A binder for this site on the DUF1499 domain-containing protein from Halieaceae had to cover two kinds of surface at once. One was a glycine-rich loop that mixed exposed backbone with greasy side chains, and the other was a neighbouring helical face bordered by charged and polar groups.

The target sequence: MYRFFTVTLITLLTAACTSAPQPPVAGESLPACGSFPNCVNSENGQGSASIAPIAATPTQWQALKDWLANRPDWSVETVQPNFLQAVATTPTMGYKDDVQLRYDASAQQVHVRSSSRLGIGDMGANRARVEQLRNHVSAQPR

The starting design, a 77-residue minibinder: GEFIIEQPKDEDVIRYFKEDMSEESAIKIAKNMKKDAHKQAKEVIEFLRKRYGDKIEIEIERDENGNIIRLKIRLLQ

Every structure and every shift in binding described here came from computation, and none was checked by measurement.

In the starting model, the binder's second helix lay along the target's 120–124 loop, with its first strand alongside, while its first helix reached the target's W67, R71, D73 and Q132. Swaps always refer to binder residues, and each candidate was built on the running best.

The first candidate checked A37D and E43R in silico, and the pair looked like a major downgrade. In the binder's second helix, A37 had packed against the target's M123 and E43 had hydrogen-bonded to the target's S48. No reliable bound arrangement emerged afterwards. A charge beside methionine could have been costly, as could the charge reversal at 43, but the two were not separated.

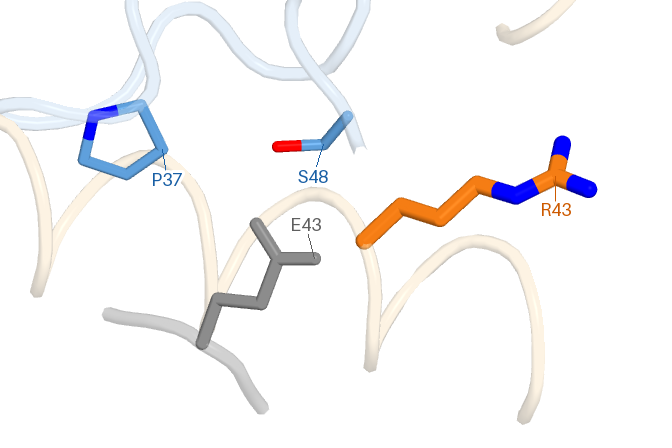
E43R, laid onto the earlier design's pose near target P37 and S48, with the old side chain gray, the new one orange and target residues blue. Each close-up shows one of several predicted models, with close polar atoms joined by dashes; the text goes by what most predictions agree on, which may be fewer bonds.

Once I5E was in the sequence, predicted affinity was higher. The isoleucine, on the binder's first strand, had simply packed against target I120 and M123. Glutamate kept those contacts, reached G121 and hydrogen-bonded to the backbone of I120 and G121. Pairing a carboxylate with exposed loop amides probably outweighed the loss of a distant contact between binder M21 and target N135. I5E entered the running best.

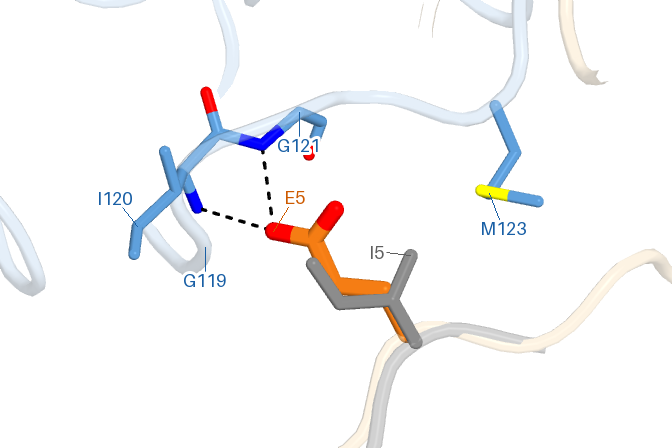
I5E beside target G119, I120, G121 and M123.

Grafting A37F onto the running best greatly loosened its modelled grip. Phenylalanine still touched target M123, as alanine had, but binder E5 lost both backbone hydrogen bonds and its packing on I120. The ring apparently needed more room than existed between helix and loop, and the swap was dropped.

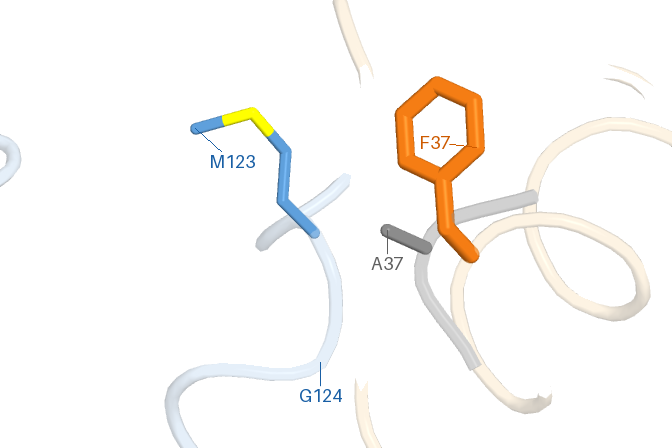
A37F beside target M123 and G124.

The next candidate carried F3L, which neither raised nor lowered computed affinity appreciably. This first-strand position traded packing on target L118 and G119 for packing on L13 and I120, and binder M21 regained N135. One nonpolar contact seemed to stand in for another, and the running best kept F3.

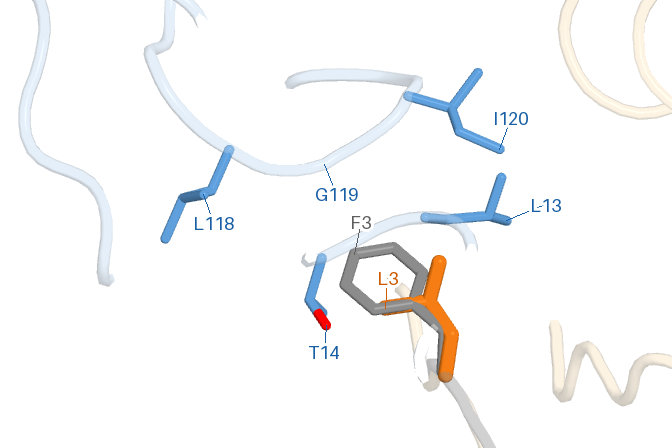
F3L among target L13, T14, L118, G119 and I120.

With E6F and D20A applied, predicted binding was sharply reduced, and the model found no convincing placement for the binder. E6, on the first strand, had only grazed target M123. D20, in the first helix, had packed on W67, formed a salt bridge with R71 and hydrogen-bonded to Q132. Alanine could supply neither polar interaction, making it the likelier culprit, although this pair could not establish that.

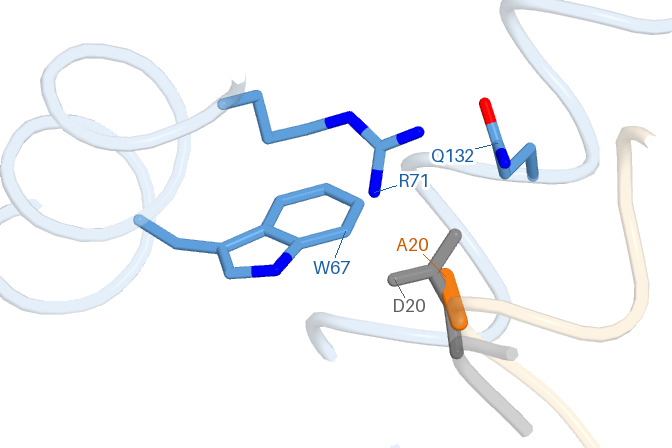
D20A beside target W67, R71 and Q132.

When E6N and A37L were introduced, the modelled complex was far weaker and again lacked a dependable pose. Both positions had faced target M123, E6 only marginally. Crowding by leucine would agree with the phenylalanine result, but a contribution from E6N could not be excluded.

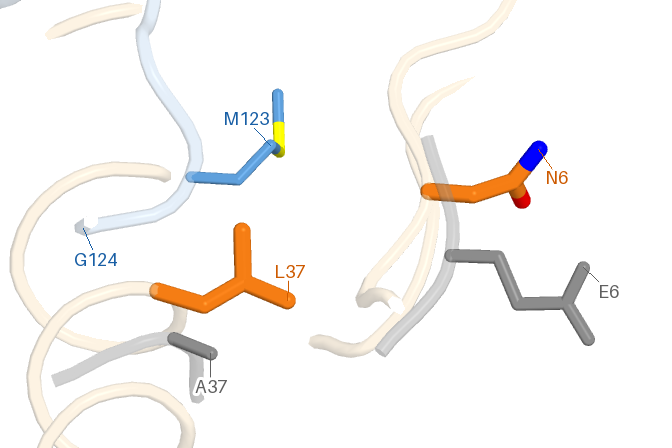
A37L and E6N near target M123 and G124.

Checked computationally, V44Y with R51W looked like a downgrade. Tyrosine retained valine's contact from the second helix to target I120, while tryptophan made no lasting contact where arginine had brushed T11. The binder shifted, picking up contacts with target G124 and N135 but losing E5's hold on I120 and G121. Added bulk may have moved it, though neither swap could be blamed individually.

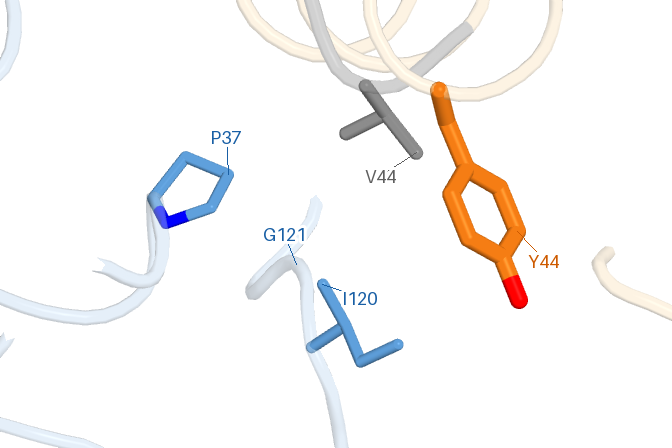
V44Y beside target P37, I120 and G121.

Once V44E alone was in place, expected affinity was lower. Glutamate still packed on target I120 and added a hydrogen bond to the G121 backbone, while binder E5 stopped packing on I120. A second carboxylate may have competed with E5 for the same stretch of loop. Together with the tyrosine candidate, this suggested that position 44 suited a compact nonpolar side chain, and valine stayed.

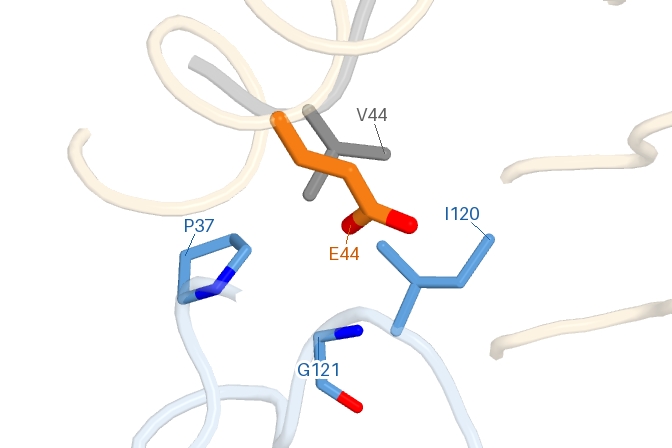
V44E beside target P37, I120 and G121.

Grafting Q7R onto the running best improved its predicted grip. Both glutamine and arginine, in the loop after the binder's first strand, made only glancing contact with target M123, so direct contacts did not explain the gain. Elsewhere, binder P8 settled against target T92 and M21 returned to N135, hinting at a subtle reseating. Q7R was carried forward with I5E.

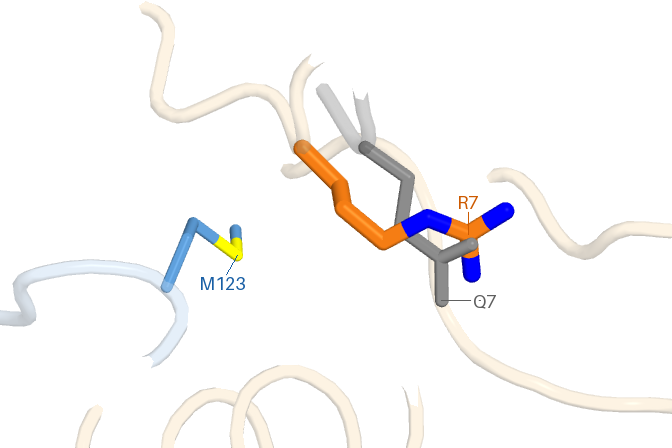
Q7R near target M123.

Next came D20V, and computed affinity fell steeply relative to the running best. Valine packed on target W67 and Q132 but gave up the salt bridge to R71 and the hydrogen bond to Q132. This single swap indicated that packing could not replace the carboxylate, consistent with the earlier alanine candidate.

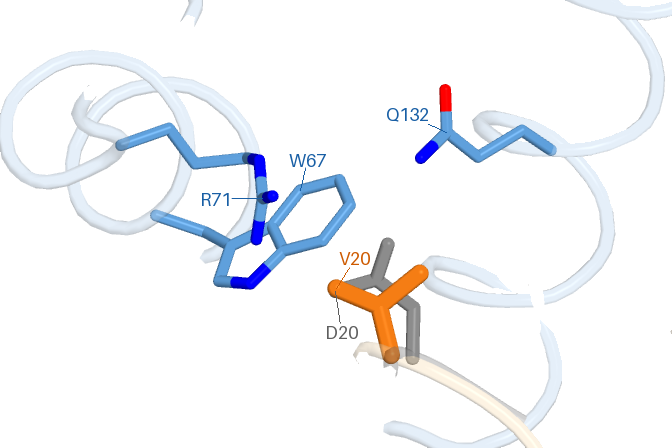
D20V beside target W67, R71 and Q132.

With K28E applied, binding was predicted to be roughly maintained. Neither side chain at this second-helix position held a persistent contact with the target, which probably explained why a full charge reversal mattered so little. It was not adopted.

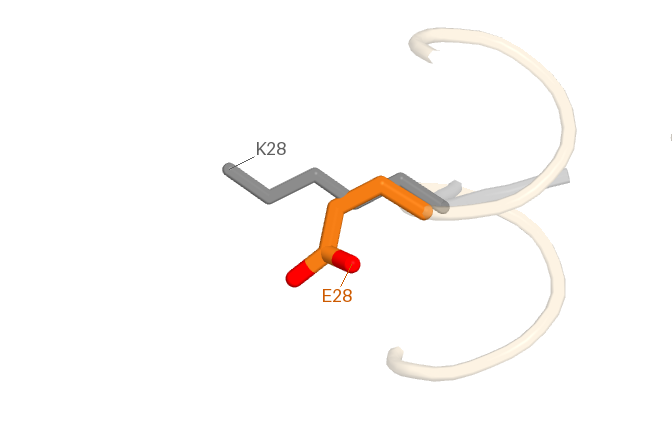
K28E, with no target residue close enough to be drawn.

When A37F and L75K were introduced together, the predicted complex was much weaker. On the binder's third strand, lysine packed on target T6 and L9, where leucine had scarcely reached L9. Phenylalanine again met M123, and binder E5 again lost its packing on I120 and both backbone bonds. A37F alone had produced the same losses, and the lysine's contacts evidently did not compensate.

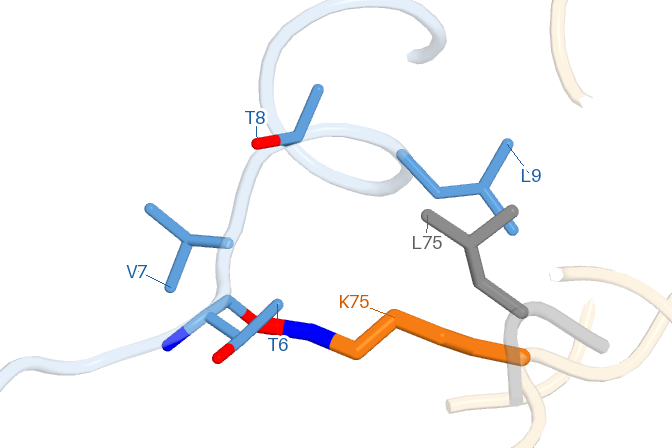
L75K beside target T6, V7, T8 and L9.

M33F, checked in silico, looked like a severe downgrade. Methionine in the second helix had lain across target G124, A125 and A128. Phenylalanine kept all three and added M123, which binder A41 now also touched, but binder I29 came off A128. Despite the extra contacts, a rigid ring probably fitted this surface of tiny residues less well than a flexible chain.

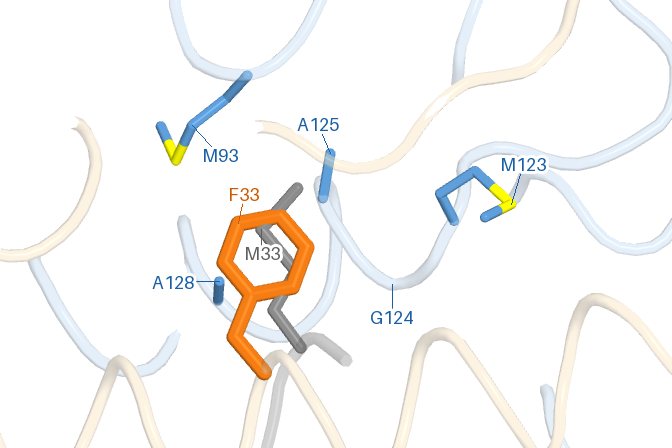
M33F among target M93, M123, G124, A125 and A128.

Once D36E was in the sequence, predicted affinity was essentially unchanged. The longer acid preserved the salt bridge from the second helix to target R127 and added packing on R127 and G124. Either length seemed able to deliver the charge, and D36 remained.

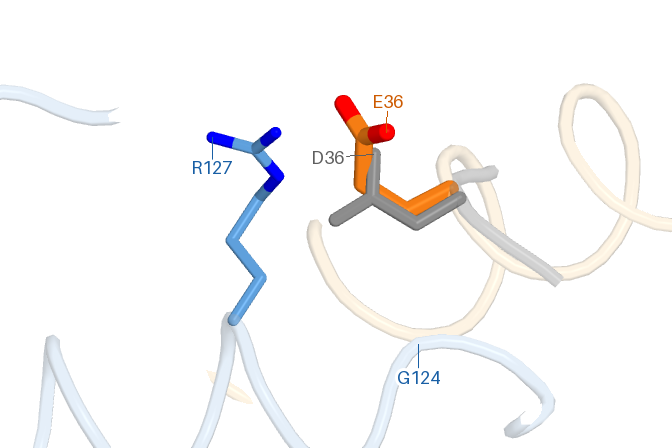
D36E beside target G124 and R127.

Grafting M21Y and I29L onto the running best loosened its computed grip considerably. In the loop after the first helix, tyrosine kept methionine's packing on target Q132 and N135 and bonded to the Q132 backbone. In the second helix, leucine merely skimmed E131 and N135, whereas isoleucine had packed on A128 and E131. Binder Y16 gained Q132 but lost its hydrogen bond to D73, F17 left A128 and P8 left T92. This side of the interface appeared to have rearranged, through either swap or both.

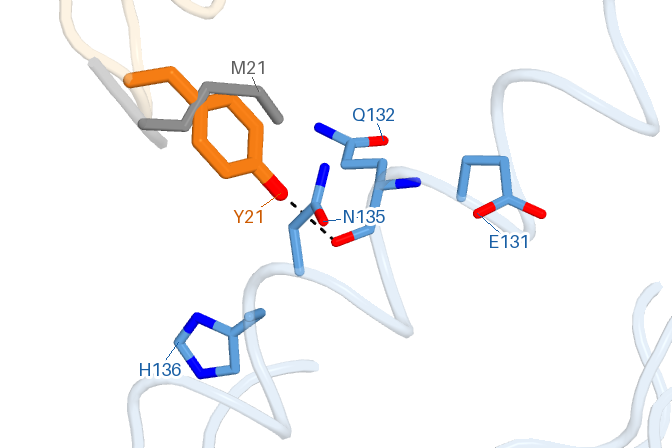
M21Y beside target E131, Q132, N135 and H136.

The following candidate combined M33Y and A37W, and modelled affinity dropped far below that of the running best. Both rings kept their predecessors' partners: target G124, A125 and A128 for position 33, and M123 for position 37. Binder Q40 gained M123, but F3 lost G119, and E5 lost its packing and hydrogen bond to I120. Phenylalanine had been costly at each position separately, so both rings plausibly contributed.

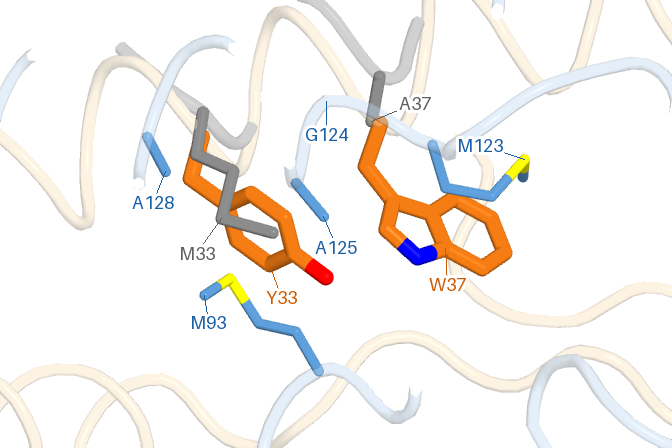
M33Y and A37W among target M93, M123, G124, A125 and A128.

With F3L and Q40N applied, predicted binding was enhanced. Leucine moved from target G119 to L13 and I120. In the second helix, asparagine kept glutamine's hydrogen bonds to D122 and to the backbone of D122 and M123, and added one to the target's P37 backbone. Its packing shifted from P37 and D122 to G121 and M123, and binder A41 also met M123. F3L had been neutral earlier, which pointed toward the shorter amide fitting the loop more snugly, but Q40N was never tested alone. Both joined the running best.

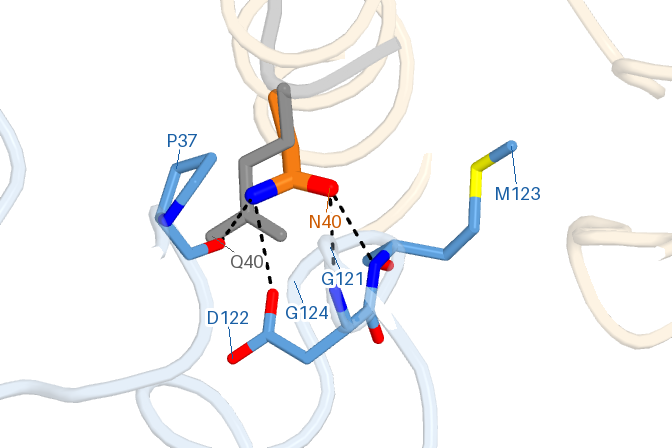
Q40N among target P37, G121, D122, M123 and G124.

When E6D was introduced, the modelled complex was about as tight as before. Aspartate, like glutamate, sat at the fringe of target M123, so shortening the acid had little to disturb. E6 was retained.

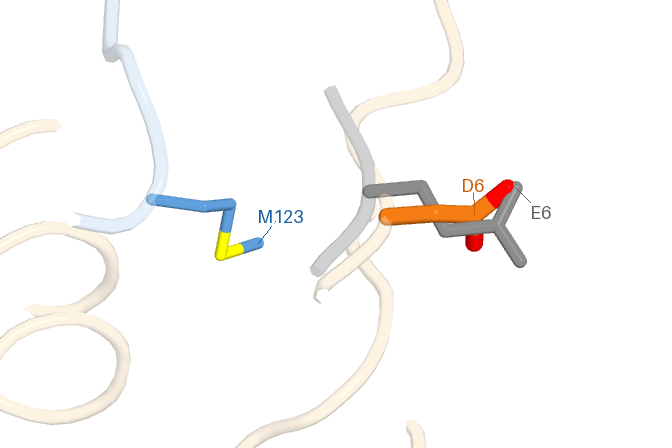
E6D near target M123.

Checked computationally on the updated running best, A37F looked like a large downgrade. The ring packed on target M123, and binder E5 gained that contact too, but E5 lost both backbone hydrogen bonds and L3 came off I120. The shorter residues at 3 and 40 had apparently made no room for it.

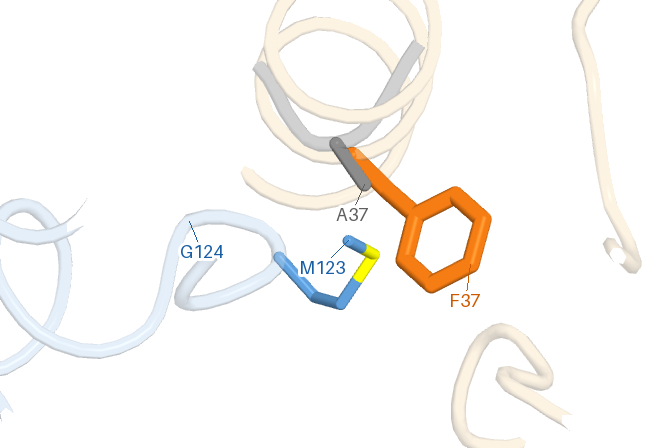
A37F beside target M123 and G124.

The best design overall carried F3L, I5E, Q7R and Q40N. It was predicted to bind far better than the start, with a confidently modelled interface.

Its sequence: GELIEERPKDEDVIRYFKEDMSEESAIKIAKNMKKDAHKNAKEVIEFLRKRYGDKIEIEIERDENGNIIRLKIRLLQ

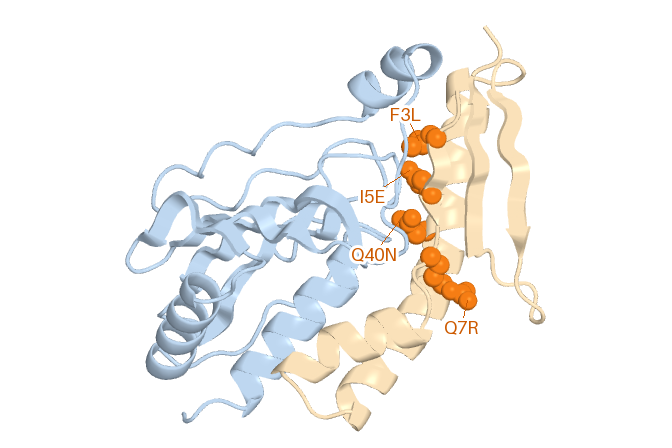
The final complex, with the target pale blue, the binder pale orange and the side chains that differ from the start as orange spheres.

The predictions favored a binder that sat close against the target's 120–124 loop and satisfied its backbone. That meant glutamate at binder position 5 for I120 and G121, and an amide at 40, asparagine in the best design, for P37, D122 and M123. Around these, they favored alanine at 37 against M123, flexible methionine at 33 over G124, A125 and A128, and compact valine at 44 against I120. Binder L3, F47 and L48 completed the nonpolar cover on I120.

On the helical side, the predictions favored aspartate at binder position 20 for target R71 and Q132, with Y16, F17, M21 and I29 left in place. Either acid served at 36, and arginine at 7 helped for reasons that remained unclear. They disfavored anything larger than alanine at 37, aromatic rings at 33, a charge or probably extra bulk at 44, and removal of the acid at 20. Added contacts brought no predicted benefit when they came at the expense of E5's hydrogen bonds to the loop.